# A nanobody against a Burkholderia ASCH domain-containing protein

An arginine projecting from a helix was the most distinctive residue of this site on the target, an ASCH domain-containing protein from Burkholderia. Computation alone decided whether each change strengthened, weakened or maintained binding, and the structures were likewise models.

Target sequence: MSTQMCIDLPAVEPVVSTEIVLSLQDRAYELIKSGVKKLEFRKRWRSGPCIAYIYRSGSRKELSAYMKLGAPIYGSPQEIGRLAEQMLPGNGPAVEEYLMSTQGGYAIPIEEFREFPPFSLAELRVMGFHPPQYFFYLSNYPELQRALEVRRYG

Starting nanobody: QVQLQESGGGLVQPGGSLRLSCAASGFISKWAFMSWVRQAPGKGLEVVSDILGNGNYTYYADSVRGRFTISRDNAKNTLYLQMNSLKPEDTAVYYCAKLGIVGSEPQFDYRGPGTQVTVSS

Computed backbone of the complex, before any changes:
């Protein structure tokens, strides 16, 4: 947060890393882990970059990784489809069609992916966790946030 | 025009093996995200296995891992699924598909008409 230096100088806000938790199916998780999937595509998204902790909602049922997500790129289905095609030949038309229902959407760069020893769903539920349908802000779950800091850095 | 045609299905006893083939045309399959998916009677579609690139990426659903092997022959533009140790719960129509990698899960671009696999005593 701001310090005493903000009184007589232009405001210099500390860079705040927003942290979220999102769910991925096992196939999407493995594509990110392998490095094949370098962009996430969403119809609706938040602004700015973030750290996303990944809950595997398929058969694994565990929170086991984080990724650094860059600033989202908003565009028409055609514009985002072109980005998808550049990153993986043949993927453009599917992304374009996916985004037609909202007449646009987001391409979100995946800048880093790191696994850590997983939290089982049982462990997560002790901390009040419920698997997200979309995503939630980790700041709303301070016990989980602290546990993830230890697991990620410890 | 993208076309996918499955073959190799049939009736087999539990513990048996089958090899499915998918002839692809209208795209270069070695660069495409390709999949085998299946639909059991009265059920939704289940992803069985994926392949991308020269085979550097593969994925298997837990229900088939260790028993099924996805592969392809780039010279023939053909995708394969080797199915070993078959169980009655593997009974389904099996589809070859070209996929798009979108949100939290891949989605179908194209799929073939399917081939029936029946595992029964």

Residues were numbered sequentially along each chain, not by an antibody scheme. Every change was made to the nanobody, and each variant was built from and compared with the current lead, initially the starting design.

## Around the Arg27 helix and the Gly90 loop

Changing leucine 99 to arginine in CDR3 gave a variant that ranked lower. The leucine had only grazed target Arg27, and the variant could not be placed confidently. Repulsion between the two arginines was a plausible cause.

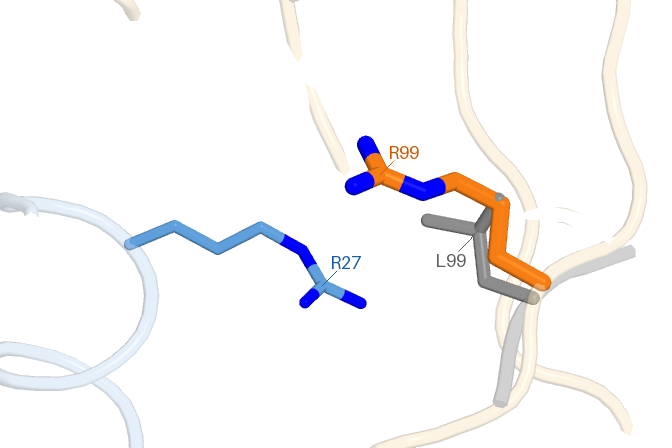
Leucine 99 to arginine beside target Arg27, with the old side chain in gray, the new one in orange and target residues in blue. These views use one predicted model apiece and draw its polar contacts as dashes; the text follows the consensus of the predictions, so the two can differ.

Tyrosine 57 to methionine, in CDR2, made a far poorer predicted binder. The ring had lain across target Glu30, Leu31, Ser34 and Val36, and no reliable pose emerged without it. A narrow, flexible chain probably could not cover that broad patch.

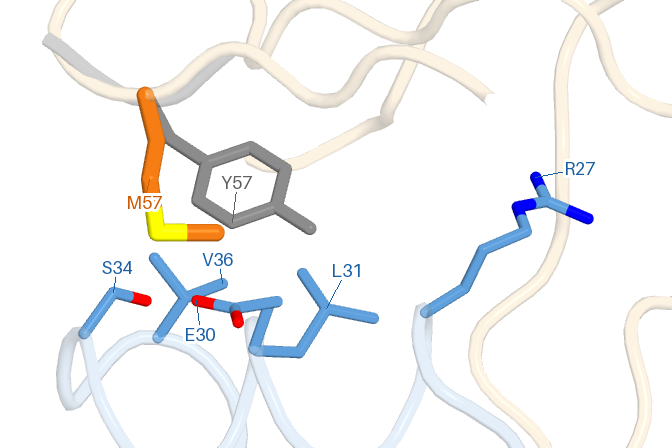
Tyrosine 57 to methionine, overlaid on the earlier pose, with target Glu30, Leu31, Ser34 and Val36.

With lysine 98 changed to tyrosine in CDR3, the design ranked far lower. The lysine had hydrogen-bonded to the backbone of target Gly90, which a rigid ring may have been unable to reach. The variant's placement was too uncertain to confirm this.

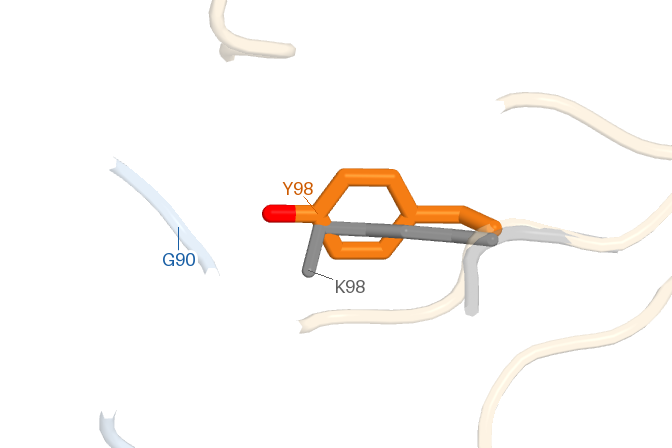
Lysine 98 to tyrosine, overlaid on the earlier pose, near target Gly90.

Phenylalanine 33 to aspartate in CDR1, together with lysine 98 to arginine, ranked far lower. The original residues had met target Leu31 and Gly90 respectively, whereas the variant had no dependable pose. A charge beside leucine could have been costly, as could the bulkier arginine, but their effects were not separated.

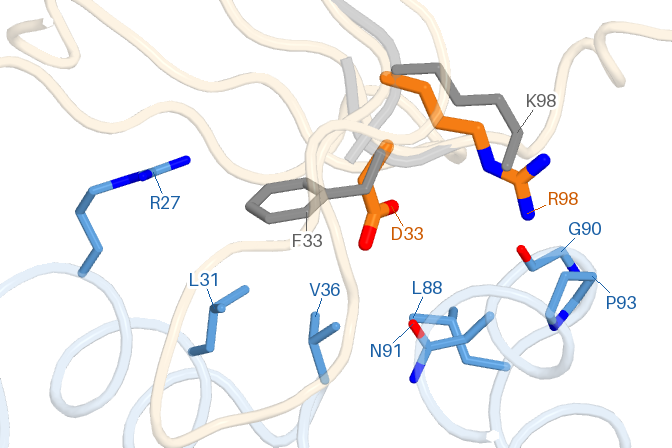
Phenylalanine 33 to aspartate and lysine 98 to arginine, overlaid on the earlier pose, near target Leu31 and Gly90.

Tyrosine 57 to glutamine was a poorer predicted binder. The ring's contacts from target Glu30 to Val36 gave way to an uncertain placement, suggesting that hydrogen-bonding ability alone could not replace an aromatic face.

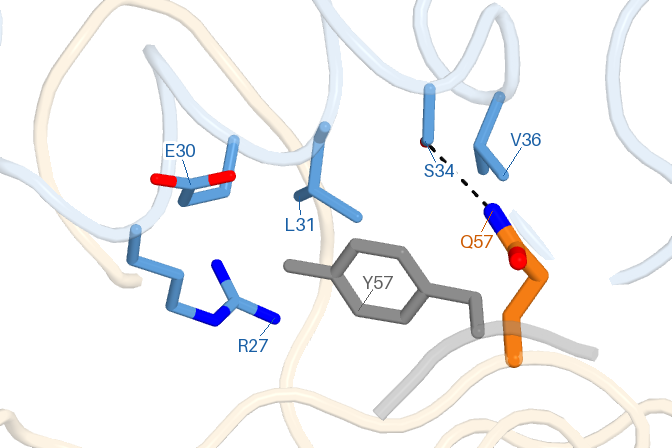
Tyrosine 57 to glutamine, with target Glu30, Leu31, Ser34 and Val36.

## CDR3 along the Ala94 helix

Aspartate 109 to methionine ranked far higher and became the current lead. The aspartate had rested against target Ala94; methionine kept that contact and reached Pro93 too. An uncharged chain presumably suited these nonpolar neighbours better.

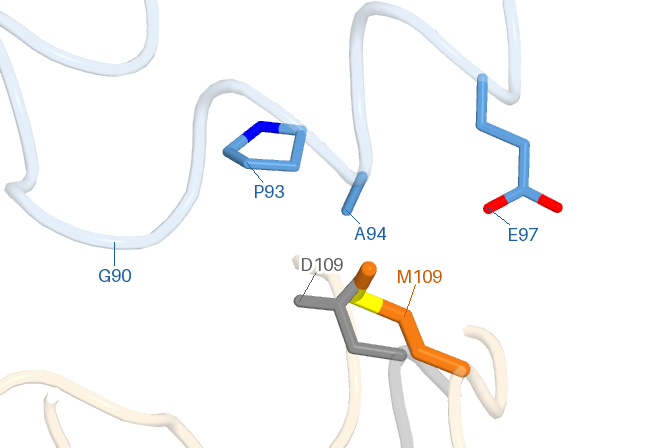
Aspartate 109 to methionine beside target Pro93 and Ala94.

Changing valine 102 to phenylalanine produced a far poorer predicted binder. Valine had nestled among target Ala94, Val95 and Tyr98, with its backbone hydrogen-bonded to target Lys37. The ring kept the nonpolar contacts and added target Phe41, but the hydrogen bond vanished and binder Met109 left target Pro93. The extra bulk probably displaced the loop.

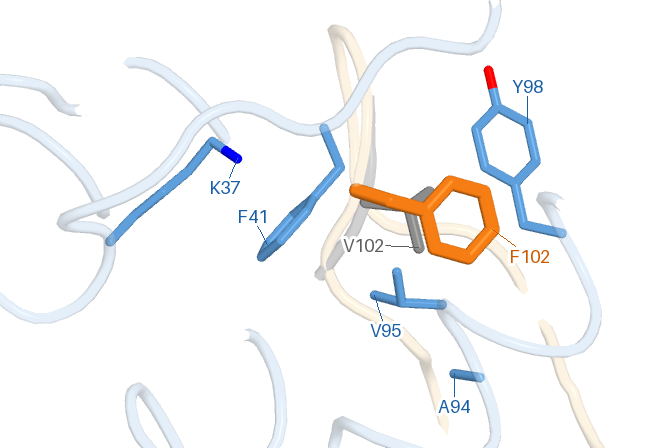
Valine 102 to phenylalanine among target Lys37, Phe41, Ala94, Val95 and Tyr98.

## The CDR1 and CDR2 side

Phenylalanine 33 to lysine, combined with glutamate 105 to threonine in CDR3, ranked far below the current lead. The ring's contact with target Leu31 was replaced by a positive charge near target Arg27, while threonine lost the glutamate's contact with target Gln25. Contacts with target Glu30, Leu88 and Pro89 were also lost elsewhere. Repulsion and reduced packing could both have contributed.

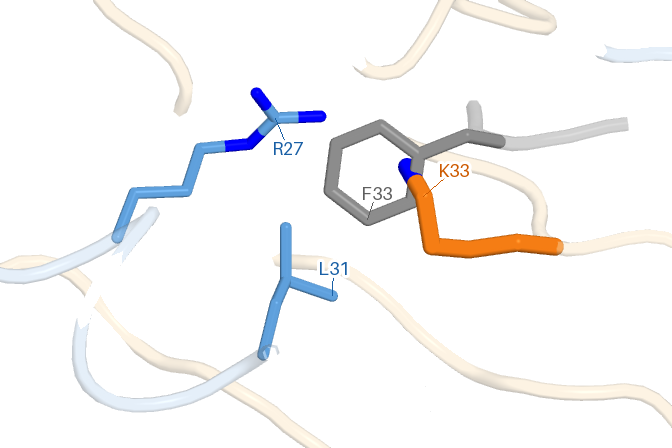
Phenylalanine 33 to lysine near target Arg27 and Leu31.

Tyrosine 57 to lysine ranked lower. Lysine still touched target Val36 and hydrogen-bonded to the Ser34 backbone, but no longer covered Glu30 or Leu31. As with methionine and glutamine, the likely shortfall was the missing ring.

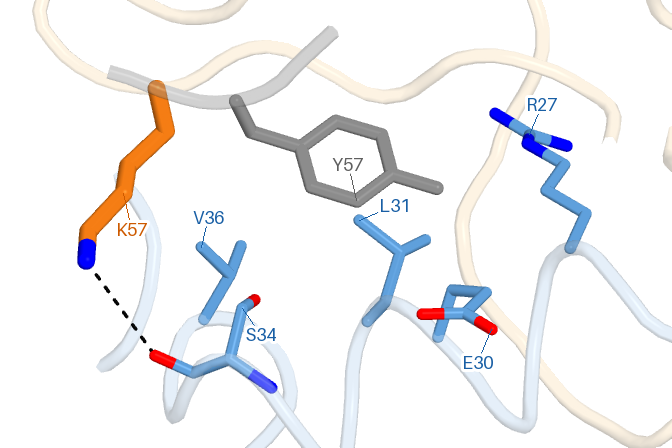
Tyrosine 57 to lysine, with target Glu30, Leu31, Ser34 and Val36.

Glycine 53 to asparagine, in CDR2, gave a better predicted binder and joined Met109 in the current lead. Neither residue touched the target consistently. Elsewhere, binder Asp62 gained a hydrogen bond to target Ser59 while approaching the like-charged Asp26, and some contacts with target Gln25, Leu88 and Pro89 disappeared. These mixed effects did not explain the gain.

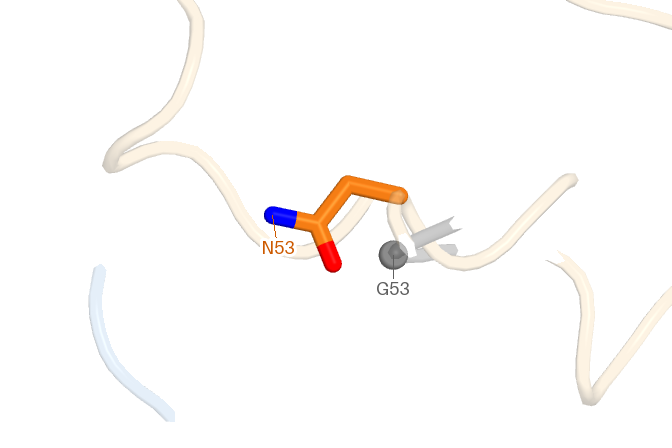
Glycine 53 to asparagine, with no target residue near enough to draw.

## The stretch from Leu88 to Tyr98

Glutamine 107 to arginine, in CDR3, ranked about level with the current lead and was not kept. The side chain exchanged target Ala94 for target Tyr98, apparently an even trade.

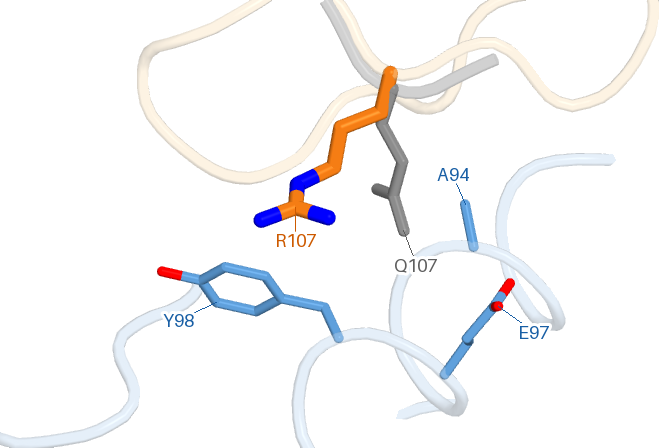
Glutamine 107 to arginine near target Ala94, Glu97 and Tyr98.

Alanine 32 to glycine, in CDR1, left the ranking essentially unchanged and was not carried forward. Alanine had touched target Leu88, whereas glycine formed a main-chain hydrogen bond with target Pro89. One interaction may have offset the other.

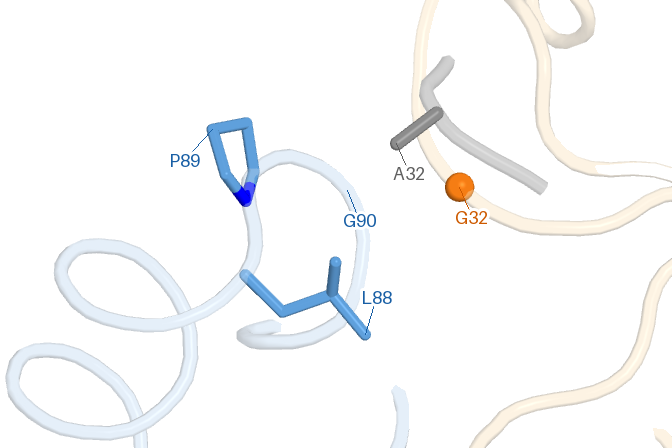
Alanine 32 to glycine beside target Leu88, Pro89 and Gly90.

A variant pairing glycine 100 to leucine with methionine 109 to aspartate, both in CDR3, ranked higher and became the current lead. Glycine had brushed target Arg27, Asn91 and Ala94, and leucine only grazed Ala94. The restored aspartate lost methionine's contacts with target Pro93 and Ala94. However, the pose shifted, moving binder Phe33 from target Leu31 onto Leu88, Gly90 and Asn91. That rearrangement may have supplied the gain, although neither change was tested alone in this background.

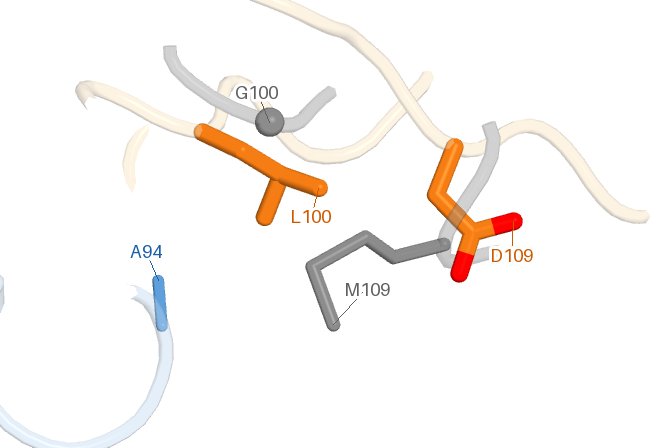
Glycine 100 to leucine and methionine 109 to aspartate near target Ala94, with the old binder overlaid on the new pose.

## CDR3 between the two helices

Isoleucine 101 to phenylalanine plus glutamate 105 to aspartate made a far poorer predicted binder. Isoleucine had touched target Leu31 and hydrogen-bonded through its backbone to target Asn91, while glutamate had reached the backbone of target Gln25. No trustworthy pose remained. Crowding by the ring, the shorter acid's limited reach, or both could have been responsible.

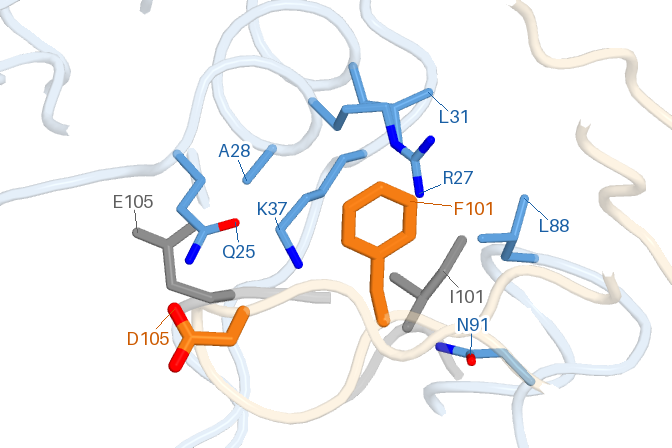
Isoleucine 101 to phenylalanine and glutamate 105 to aspartate, with target Gln25, Leu31 and Asn91.

Leucine 100 to valine ranked lower. Valine sat more firmly against target Ala94, and binder Ser104 gained hydrogen bonds to target Glu40 and Arg42. Yet binder Phe33 slid from target Gly90 and Asn91 back to Leu31, and binder Pro106 lost its backbone hydrogen bond to target Arg27. Leucine therefore seemed to matter through the pose it supported.

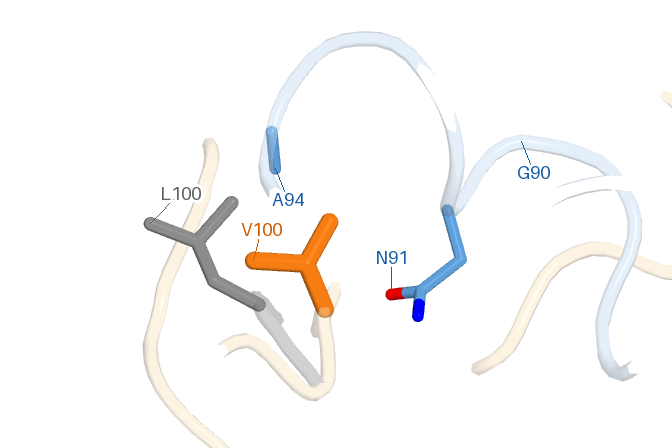
Leucine 100 to valine near target Gly90, Asn91 and Ala94.

With proline 106 changed to isoleucine, the variant ranked far lower. Proline had fitted against target Arg27, Ala28 and Leu31, with a backbone hydrogen bond to Arg27. Isoleucine made no lasting contact, and the pose moved. The proline ring had probably held the loop in a shape that matched the helix.

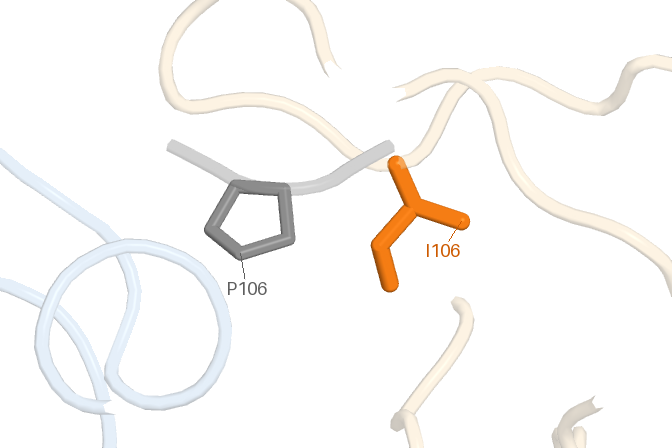
Proline 106 to isoleucine, with the old binder overlaid on the new pose and no target residue near enough to draw.

Isoleucine 101 to methionine yielded a far poorer predicted binder. Methionine kept the interactions with target Leu31 and Asn91 and also reached Lys37, Met87 and Leu88. Meanwhile, binder Phe33 left target Gly90 and Asn91, and binder Leu52 left target Val36. The longer chain appeared to gain its contacts at its neighbours' expense.

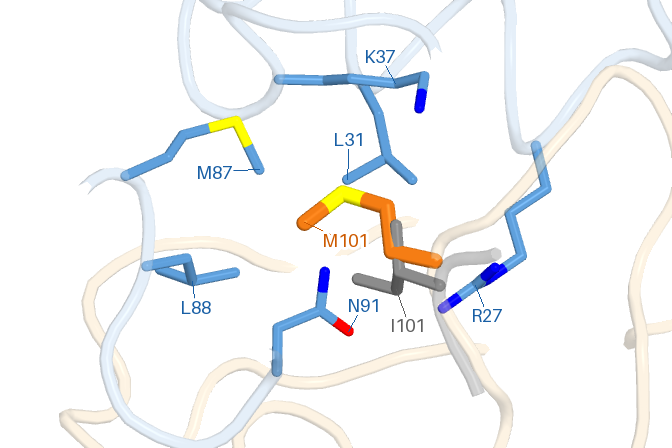
Isoleucine 101 to methionine among target Leu31, Lys37, Met87, Leu88 and Asn91.

## The whole interface

The best design overall carried glycine 53 to asparagine and glycine 100 to leucine, with position 109 back at aspartate. It ranked far higher than the start, and its interface was predicted with confidence. In this model, binder Asn53 hydrogen-bonded to the backbone of target Pro89.

Final nanobody: QVQLQESGGGLVQPGGSLRLSCAASGFISKWAFMSWVRQAPGKGLEVVSDILNNGNYTYYADSVRGRFTISRDNAKNTLYLQMNSLKPEDTAVYYCAKLLIVGSEPQFDYRGPGTQVTVSS

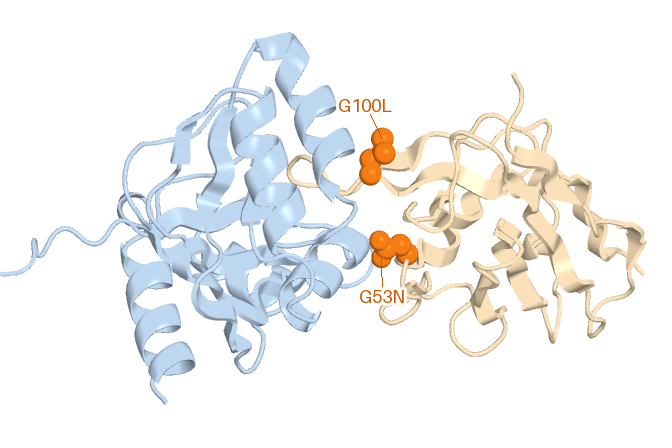
The final complex, with the target in pale blue, the binder in pale orange and side chains that differ from the start as orange spheres.

Along the target's Arg27 helix, the predictions favored a binder with aromatic Tyr57 and rigid Pro106. Binder Val47, Tyr59 and the salt-bridging Asp50 also surrounded Arg27, though they were never varied. In CDR3, the preference was for branched aliphatic side chains of particular sizes: Leu100, Ile101 against target Leu31, and Val102 against the Ala94 helix. Asparagine outranked glycine at binder position 53, and methionine helped at 109 in the earlier pose but was absent from the best design. Binder Phe33 and Glu105 met the target's Gly90 loop and Gln25 respectively, although each was changed only alongside another residue.

The predictions argued against positive charge near target Arg27, removing the rings at binder positions 57 and 106, and longer or bulkier side chains at 101 and 102. Extra local contacts did not pay when the surrounding interface lost its fit.